# Editing a minibinder against dTDP-4-dehydrorhamnose 3,5-epimerase

The target, dTDP-4-dehydrorhamnose 3,5-epimerase from Bacillota: MLKITPTDLPEVMVLEYEKYIESRGFSYSNFSQRELKEAGIQTDFIEENVYCPKTAGTLYGIHFQNNPMAQAKLLYCTKGRGLDYAVDLRKASKTYKQWICVELSAENRKQLYLPKGFGHTFLSLEDDTNVVMKIDCYFNPEYRRGIAWNDPDINIKYPIDKPILAQHDIDAPFLKDSDCNL

The starting minibinder, 94 residues long: SKYMKDFYEVAHEAITAAGGKADPDDNKEIQEIVQKAGAGNPPYGKALFKFAQVPKYVKPDDVPKDSPEYKEYEKARKDLKDALKEAVEELAKS

Folding the sequences together gives this model.
Amino acid sequence: MLKITPTDLPEVMVLEYEKYIESRGFSYSNFSQRELKEAGIQTDFIEENVYCPKTAGTLYGIHFQNNPMAQAKLLYCTKGRGLDYAVDLRKASKTYKQWICVELSAENRKQLYLPKGFGHTFLSLEDDTNVVMKIDCYFNPEYRRGIAWNDPDINIKYPIDKPILAQHDIDAPFLKDSDCNL
Amino acid sequence: SKYMKDFYEVAHEAITAAGGKADPDDNKEIQEIVQKAGAGNPPYGKALFKFAQVPKYVKPDDVPKDSPEYKEYEKARKDLKDALKEAVEELAKS
Repeated sequence: MLKITPTDLPEVMVLEYEKYIESRGFSYSNFSQRELKEAGIQTDFIEENVYCPKTAGTLYGIHFQNNPMAQAKLLYCTKGRGLDYAVDLRKASKTYKQWICVELSAENRKQLYLPKGFGHTFLSLEDDTNVVMKIDCYFNPEYRRGIAWNDPDINIKYPIDKPILAQHDIDAPFLKDSDCNL
Repeated sequence: SKYMKDFYEVAHEAITAAGGKADPDDNKEIQEIVQKAGAGNPPYGKALFKFAQVPKYVKPDDVPKDSPEYKEYEKARKDLKDALKEAVEELAKS
């Protein structure tokens, strides 16, 4: 059964499926489109990607796609753990530029749901962490955008000072210089 | 946050209306009841998502009571309370 927990960003939800323990071990769902739709999540996730940062302190973000290719996202860990961030990038929103953070781990089995309009960052906290991401709109390099992980207006607070970044995240503009249209 | 405080107030009201008991200042206790009652409960999930989508972050006192914004918020709040009350009542039967 799907549990839904609200966050300080009202449209961003923490999800967790109940774990069933039996004589051979345990089982749980990681994805049920029926349960999501019954709970009011009408998102049709069409692609799933796995990211495997080798070293603790690896950071992906802040990532999004511009309209009309904006993405909703669903994220969880199958190994290790990390901090998953959602940033409200909707210019008309009363929570614009605000962010939240949730720890995702294989042990806690929590998932984070980001509707369209949110930027996403993940910071690994263990070596060899596996992060699964489902999306409702295919990757498109024409619409793919990044905002600097350390943007001073968004001002995400991280537990580390020097994350490991890919070059495209090093080169990402600040929000004020971005062409974000969400 | 103001949103989460409002959510816990609505949840406590719903628990009380269902004949349950929880300390109004113990958010952990309230959250545990809500998670149990709301698990696999579509009316609660739908009401929560609607409540999340209405204009908020402003206390009801910050807008006129006859405004569309206040009426939309008031309806969404009531719908969430009613859905959670029914979910808690169903949990008490099991």

The site lay mainly on the target's N-terminal strand, the loop after it, and a nearby helix ending in E38 and A39. Binder helix 1 covered target P6 through P10, while helix 2 and the following loop hydrogen-bonded to the strand. Helix 3 ran from target E38 across a nonpolar patch containing M13 and I41 toward K94.

All structures and binding effects here are model predictions, and none is an experimental finding. Each variant was made from the running best, and its edits were carried forward only if it ranked higher.

## K56A

Binder K56, in helix 3, rested against target P10. Trimming it to alanine was predicted to enhance affinity, and this became the running best. A56 had no steady target contact, and binder Y57 stopped packing against target K94, so the contacts did not explain the gain.

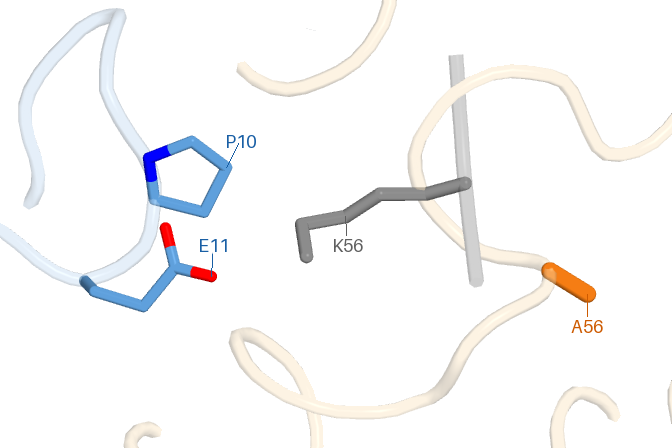
K56A near target P10 and E11, with the old side chain in gray, the new one in orange and target residues in blue. The close-ups each come from a single predicted structure, whose polar contacts are dashed; the description keeps to bonds found in a majority of the models.

## S1Y

The binder's N-terminal serine touched target D8 and hydrogen-bonded to it. As a result of S1Y, predicted affinity was lost, and serine stayed. Tyrosine found no lasting partner, probably because its hydroxyl sat too far from the backbone to meet the same carboxylate.

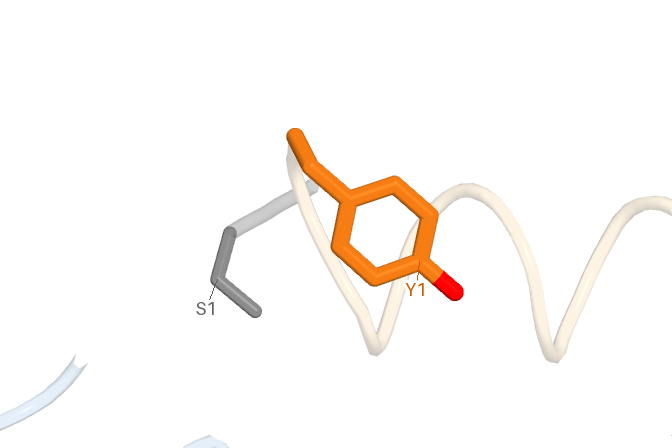
S1Y, with the old binder laid onto the new pose and no target residue close enough to draw.

## G45L

Binder G45, in helix 3, only grazed target A39. Versus the running best, G45L was predicted to be the stronger binder, and it was kept.

Leucine lay against target I4 and A39, and binder Q35 gained a hydrogen bond to the backbone of target I4. Meanwhile, binder K46 lost its backbone hydrogen bond to target A39, and binder L48 left target P6 and M13. Filling a nonpolar gap likely outweighed those losses, and leucine also favors a helix more than glycine does.

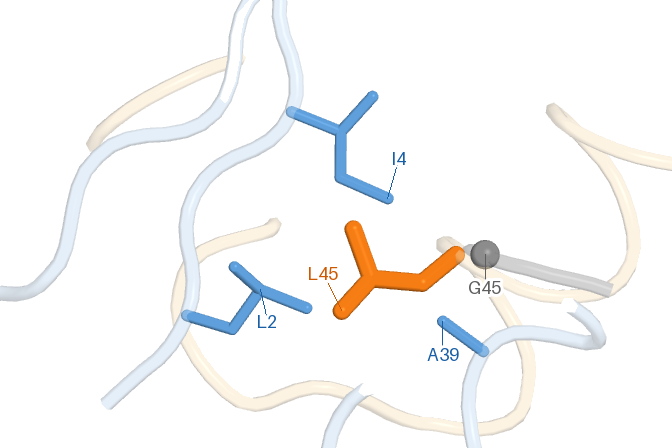
G45L beside target L2, I4 and A39.

## L45F

Phenylalanine replaced the leucine lying against target I4 and A39. The edit was computed to be strongly affinity-reducing, so leucine remained. The binder could no longer be placed reliably, suggesting that the gap was too tight for a rigid ring.

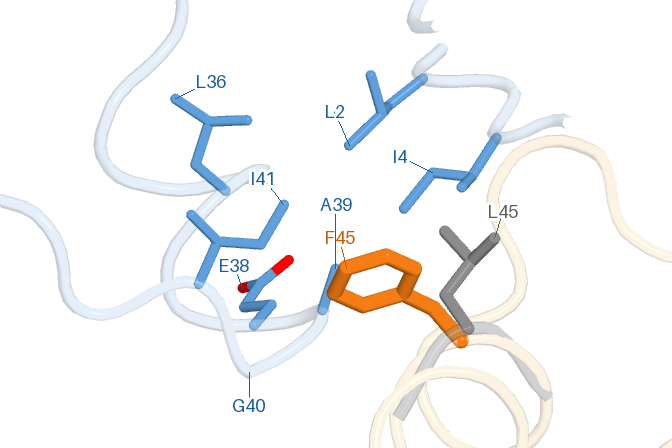
L45F laid onto the earlier design's pose, among target residues including L2, I4, A39 and I41.

## Y3R, F7L and Q35Y

In helix 1, binder Y3 covered target P6 and P10, and binder F7 touched target P6. In helix 2, Q35 hydrogen-bonded to target T5 and the I4 backbone. With all three edits, much of the predicted affinity was lost, and the set was dropped. No dependable pose emerged. Losing the rings over the prolines or the amide at the strand could each have hurt, but this variant could not separate them.

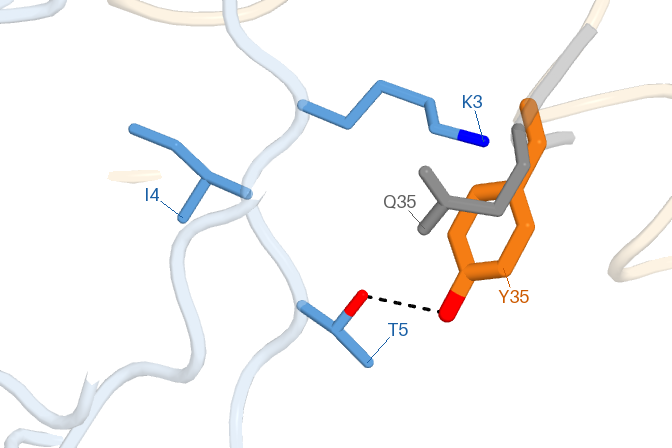
Q35Y beside target K3, I4 and T5.

## F7V

Here binder F7, which leaned on target P6, was changed alone. The valine variant was predicted to bind far more weakly than the running best and was discarded. V7 made no steady target contact, and the pose shifted. Valine was probably too short to reach the proline, and its branched side chain is also less suited to a helix.

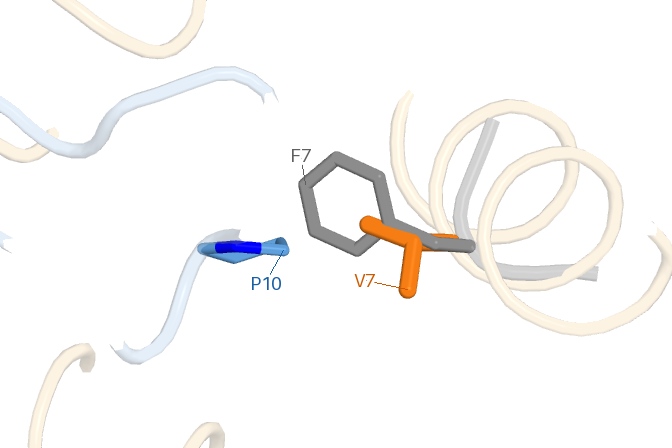
F7V near target P10, with the old binder laid onto the new pose.

## Q35F

Binder Q35 held target T5 and the I4 backbone through hydrogen bonds. Phenylalanine there was modelled as sharply affinity-reducing and was not kept. The complex had no trustworthy pose, plausibly because a phenyl ring cannot supply an amide's hydrogen bonds.

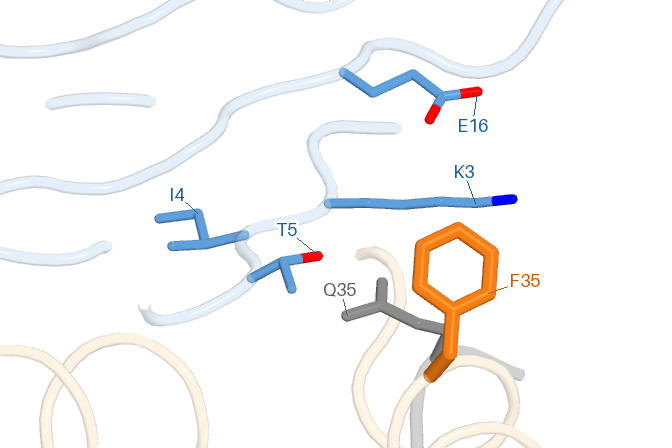
Q35F with target K3, I4, T5 and E16.

## A52K

Binder A52, in helix 3, sat against target P10. As a result of A52K, expected affinity fell steeply, so alanine stayed. No reliable pose was found. The helix likely passed too close to the target here to accommodate a long, charged side chain.

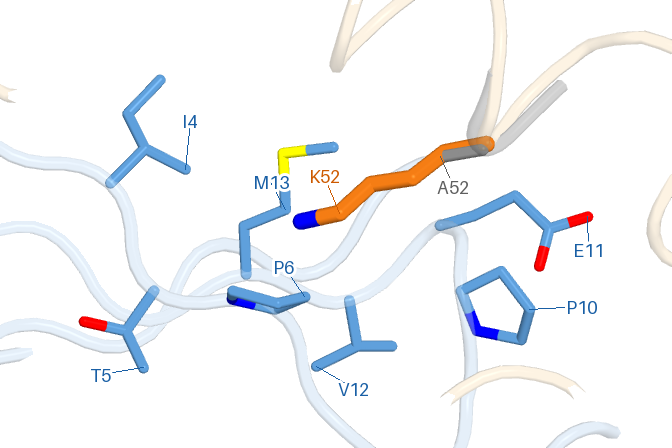
A52K laid onto the earlier design's pose, near target residues including P6, P10, E11 and M13.

## Y3D

The ring of binder Y3 lay over target P6 and P10. Versus the running best, Y3D was predicted to be a much weaker binder and was set aside. Its position on the target was uncertain. Aromatic faces pack well against prolines, whereas aspartate is small and costly to remove from water, which may account for the drop.

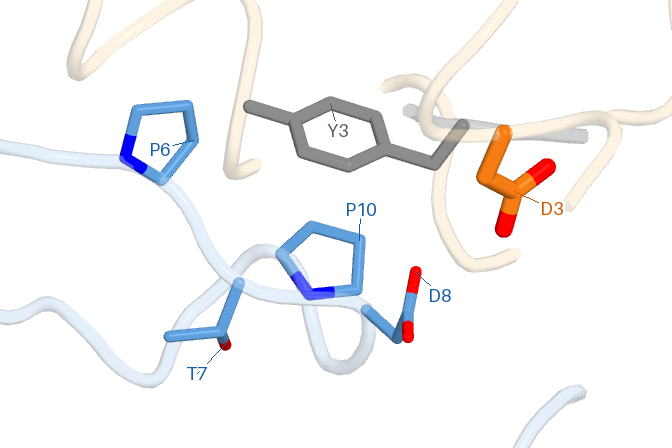
Y3D laid onto the earlier design's pose, by target P6, T7, D8 and P10.

## P42H, P55M and D62E

In helix 3, binder P42 touched target E38, and binder P55 skimmed target K94. Binder D62, in a loop, had no steady target contact. Together the edits were predicted to enhance affinity, and all three entered the running best.

H42 kept the contact with target E38 and added a hydrogen bond to target E35. M55 only brushed target P10, and E62 remained unengaged. Binder A56 now met target E11 and binder K59 met target K94, while binder F49 lost target M13. A hydrogen-bond donor beside the glutamates was a plausible source of the gain, though no edit was isolated.

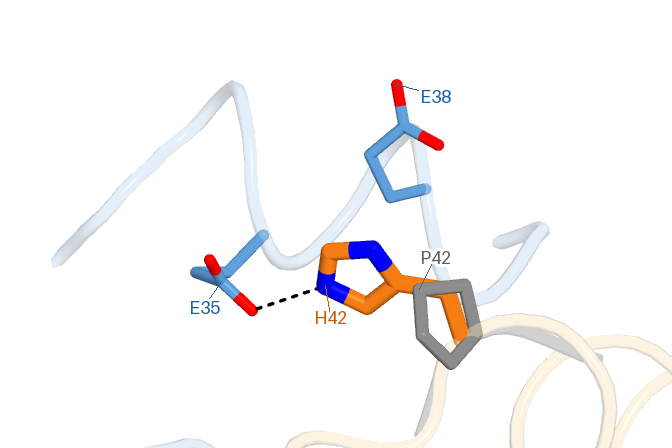
P42H beside target E35 and E38.

## A52E

Binder A52 now made only glancing contact with target P10, E11 and M13. With glutamate there, predicted affinity was largely lost, and the edit was dropped. No convincing pose remained. Since both charges had fared badly, crowding or charge burial seemed likelier than repulsion from target E11 alone.

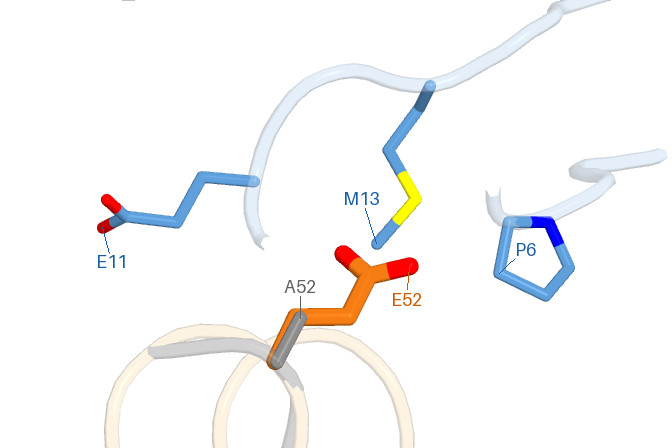
A52E laid onto the earlier design's pose, near target P6, E11 and M13.

## M4H, Q35I and Q53K

Binder M4, in helix 1, stretched along target P6, T7 and D8. Binder Q35 hydrogen-bonded to the target strand, and Q53, in helix 3, grazed target E11. This variant was expected to bind far more weakly than the running best and was rejected.

H4 hydrogen-bonded to target D8 but gave up P6 and T7. I35 touched target K3 and T5 without hydrogen bonds, and K53 lay against target E11. Binder S1 and A56 lost target D8 and E11, respectively. The new contacts may have merely displaced existing ones while the hold on the strand loosened, but no single edit could be blamed.

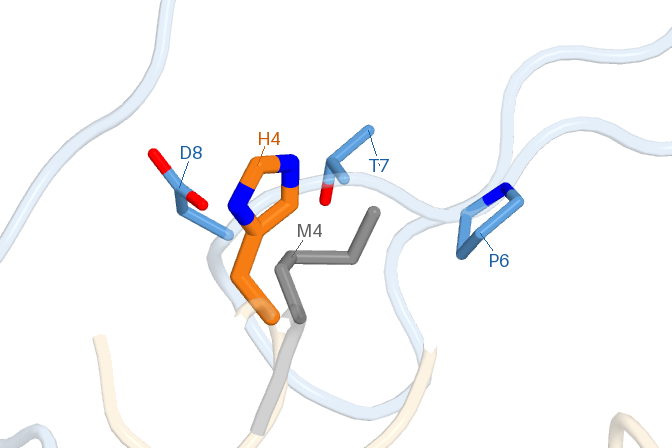
M4H with target P6, T7 and D8.

## L45D

Binder L45 bridged target I4 and A39. Aspartate was computed to be strongly affinity-reducing, and leucine stayed. D45 still touched both residues, but its neighbors rearranged: binder H42 switched its hydrogen bond from target E35 to E38, binder L48 moved from target I4 to M13, and binder F49 from target G40 to I4. The likely cost was burying a charge against nonpolar surface.

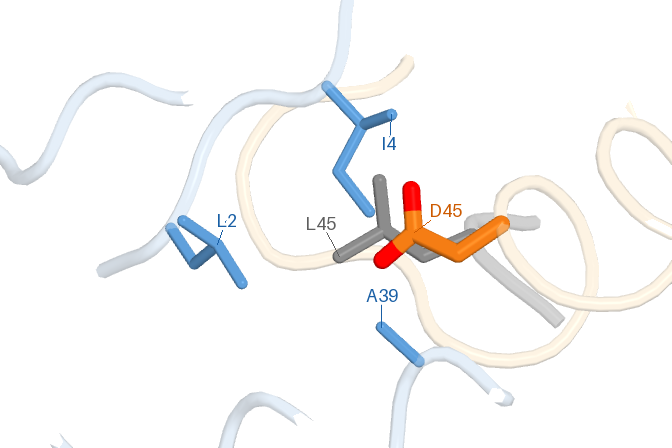
L45D beside target L2, I4 and A39.

## L45S

Serine replaced the same leucine between target I4 and A39. As a result, predicted affinity was lost, and the running best stood. S45 reached only target A39. Binder L48 and F49 again changed partners, and binder A56 lost target E11. Serine probably underfilled the gap but buried no charge, consistent with a milder loss than aspartate's.

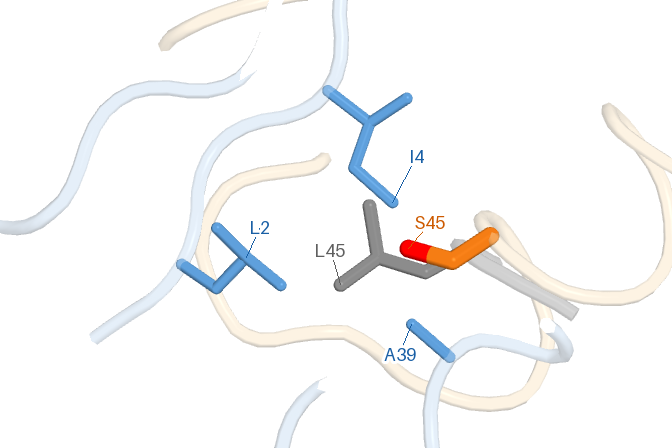
L45S with target L2, I4 and A39.

## H42P, Q53R and V88I

Binder H42 hydrogen-bonded to target E35 and touched E38. Binder Q53 skimmed target E11, and binder V88, in helix 4, had no steady target contact. Versus the running best, this variant was predicted to be the weaker binder and was not kept.

P42 retained target E38 but lost the hydrogen bond, R53 settled against target E11, and I88 stayed unengaged. This fitted a useful role for histidine, although the accompanying edits again prevented a firm assignment.

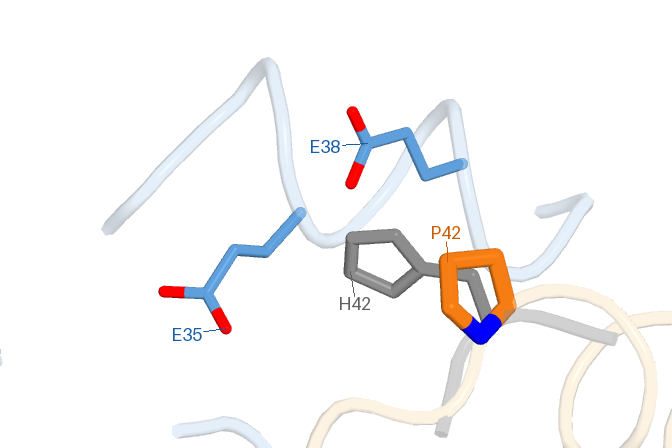
H42P next to target E35 and E38.

## A52Y

Tyrosine replaced binder A52, which lightly touched target P10, E11 and M13. The edit was modelled as severely affinity-reducing and was discarded. The binder had no well-defined placement. Because tyrosine is uncharged, size became the simplest explanation covering all three replacements.

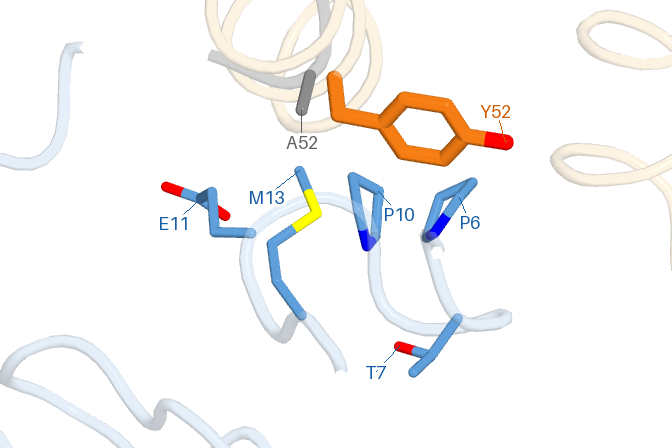
A52Y among target P6, T7, P10, E11 and M13.

## F7W, L48P and Y57R

Binder F7 rested on target P6. In helix 3, L48 touched target I4, and Y57 brushed target K94. As a result of these edits, predicted affinity dropped sharply, and none was retained. There was no reliable pose to inspect. A mid-helix proline could have distorted helix 3, but the other edits may also have contributed.

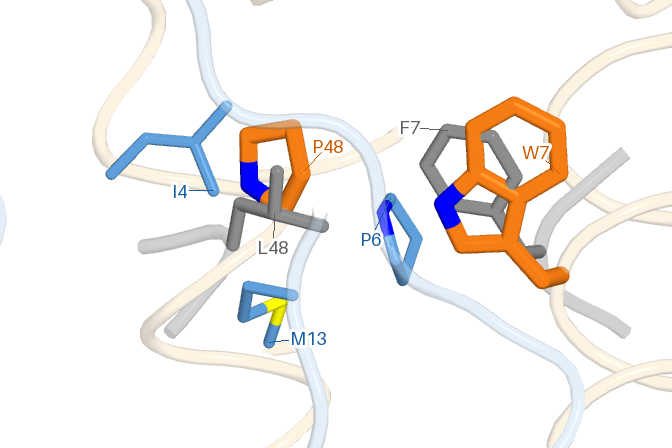
L48P and F7W near target I4, P6 and M13.

## Q31F

Binder Q31, in helix 2, just reached target T5 and P6. The Q31F variant was predicted to bind about as well as the running best, so glutamine stayed. F31 lay against target T5, and binder F49 regained target M13, but these extra contacts apparently brought no net benefit.

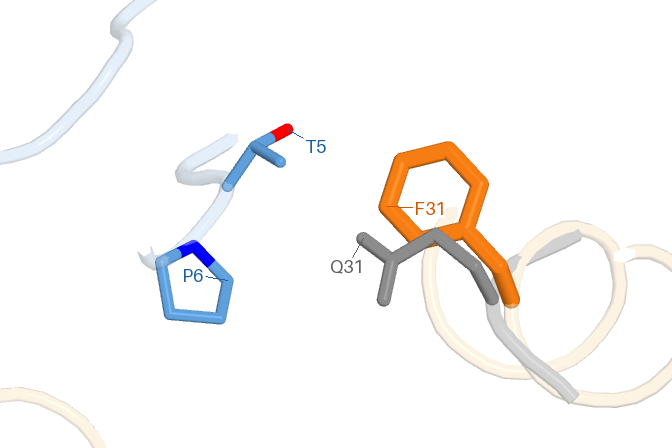
Q31F beside target T5 and P6.

## The final design: K56A, G45L, P42H, P55M and D62E

The overall best carried these five edits. It ranked far above the start, and its interface was predicted with confidence.

Its sequence: SKYMKDFYEVAHEAITAAGGKADPDDNKEIQEIVQKAGAGNHPYLKALFKFAQVMAYVKPDEVPKDSPEYKEYEKARKDLKDALKEAVEELAKS

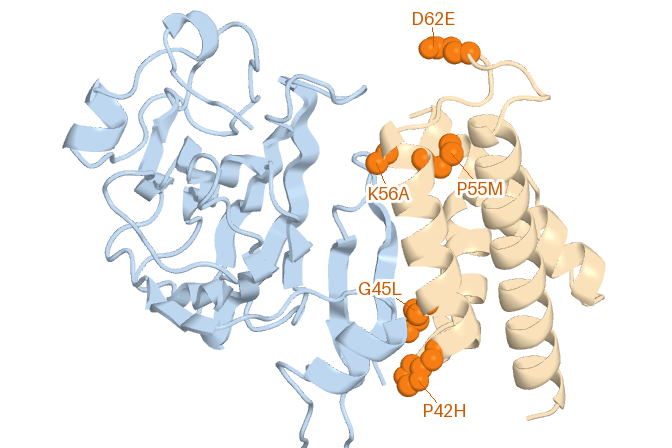
The whole final complex, with the target in pale blue, the binder in pale orange and side chains that differ from the start as orange spheres.

## What this target wants from a binder

The predictions favored nonpolar packing along the target's N-terminal strand and loop: aromatic rings at binder positions 3 and 7 over the target prolines, and leucine at 45 against target I4 and A39. Binder M4, L48 and F49 added packing, though none was tested alone.

They also favored well-placed hydrogen bonds, from binder S1 to target D8, from binder Q35 to target I4 and T5, and, less certainly, from binder H42 to target E35. Near target P10 and E11, alanine was preferred at binder positions 52 and 56.

The changes to avoid, by these predictions, were bulk at binder position 52, a ring or acid at 45, too small a residue at 7 or 45, an acid at 3, and an aromatic in place of the hydrogen-bonding side chain at 1 or 35.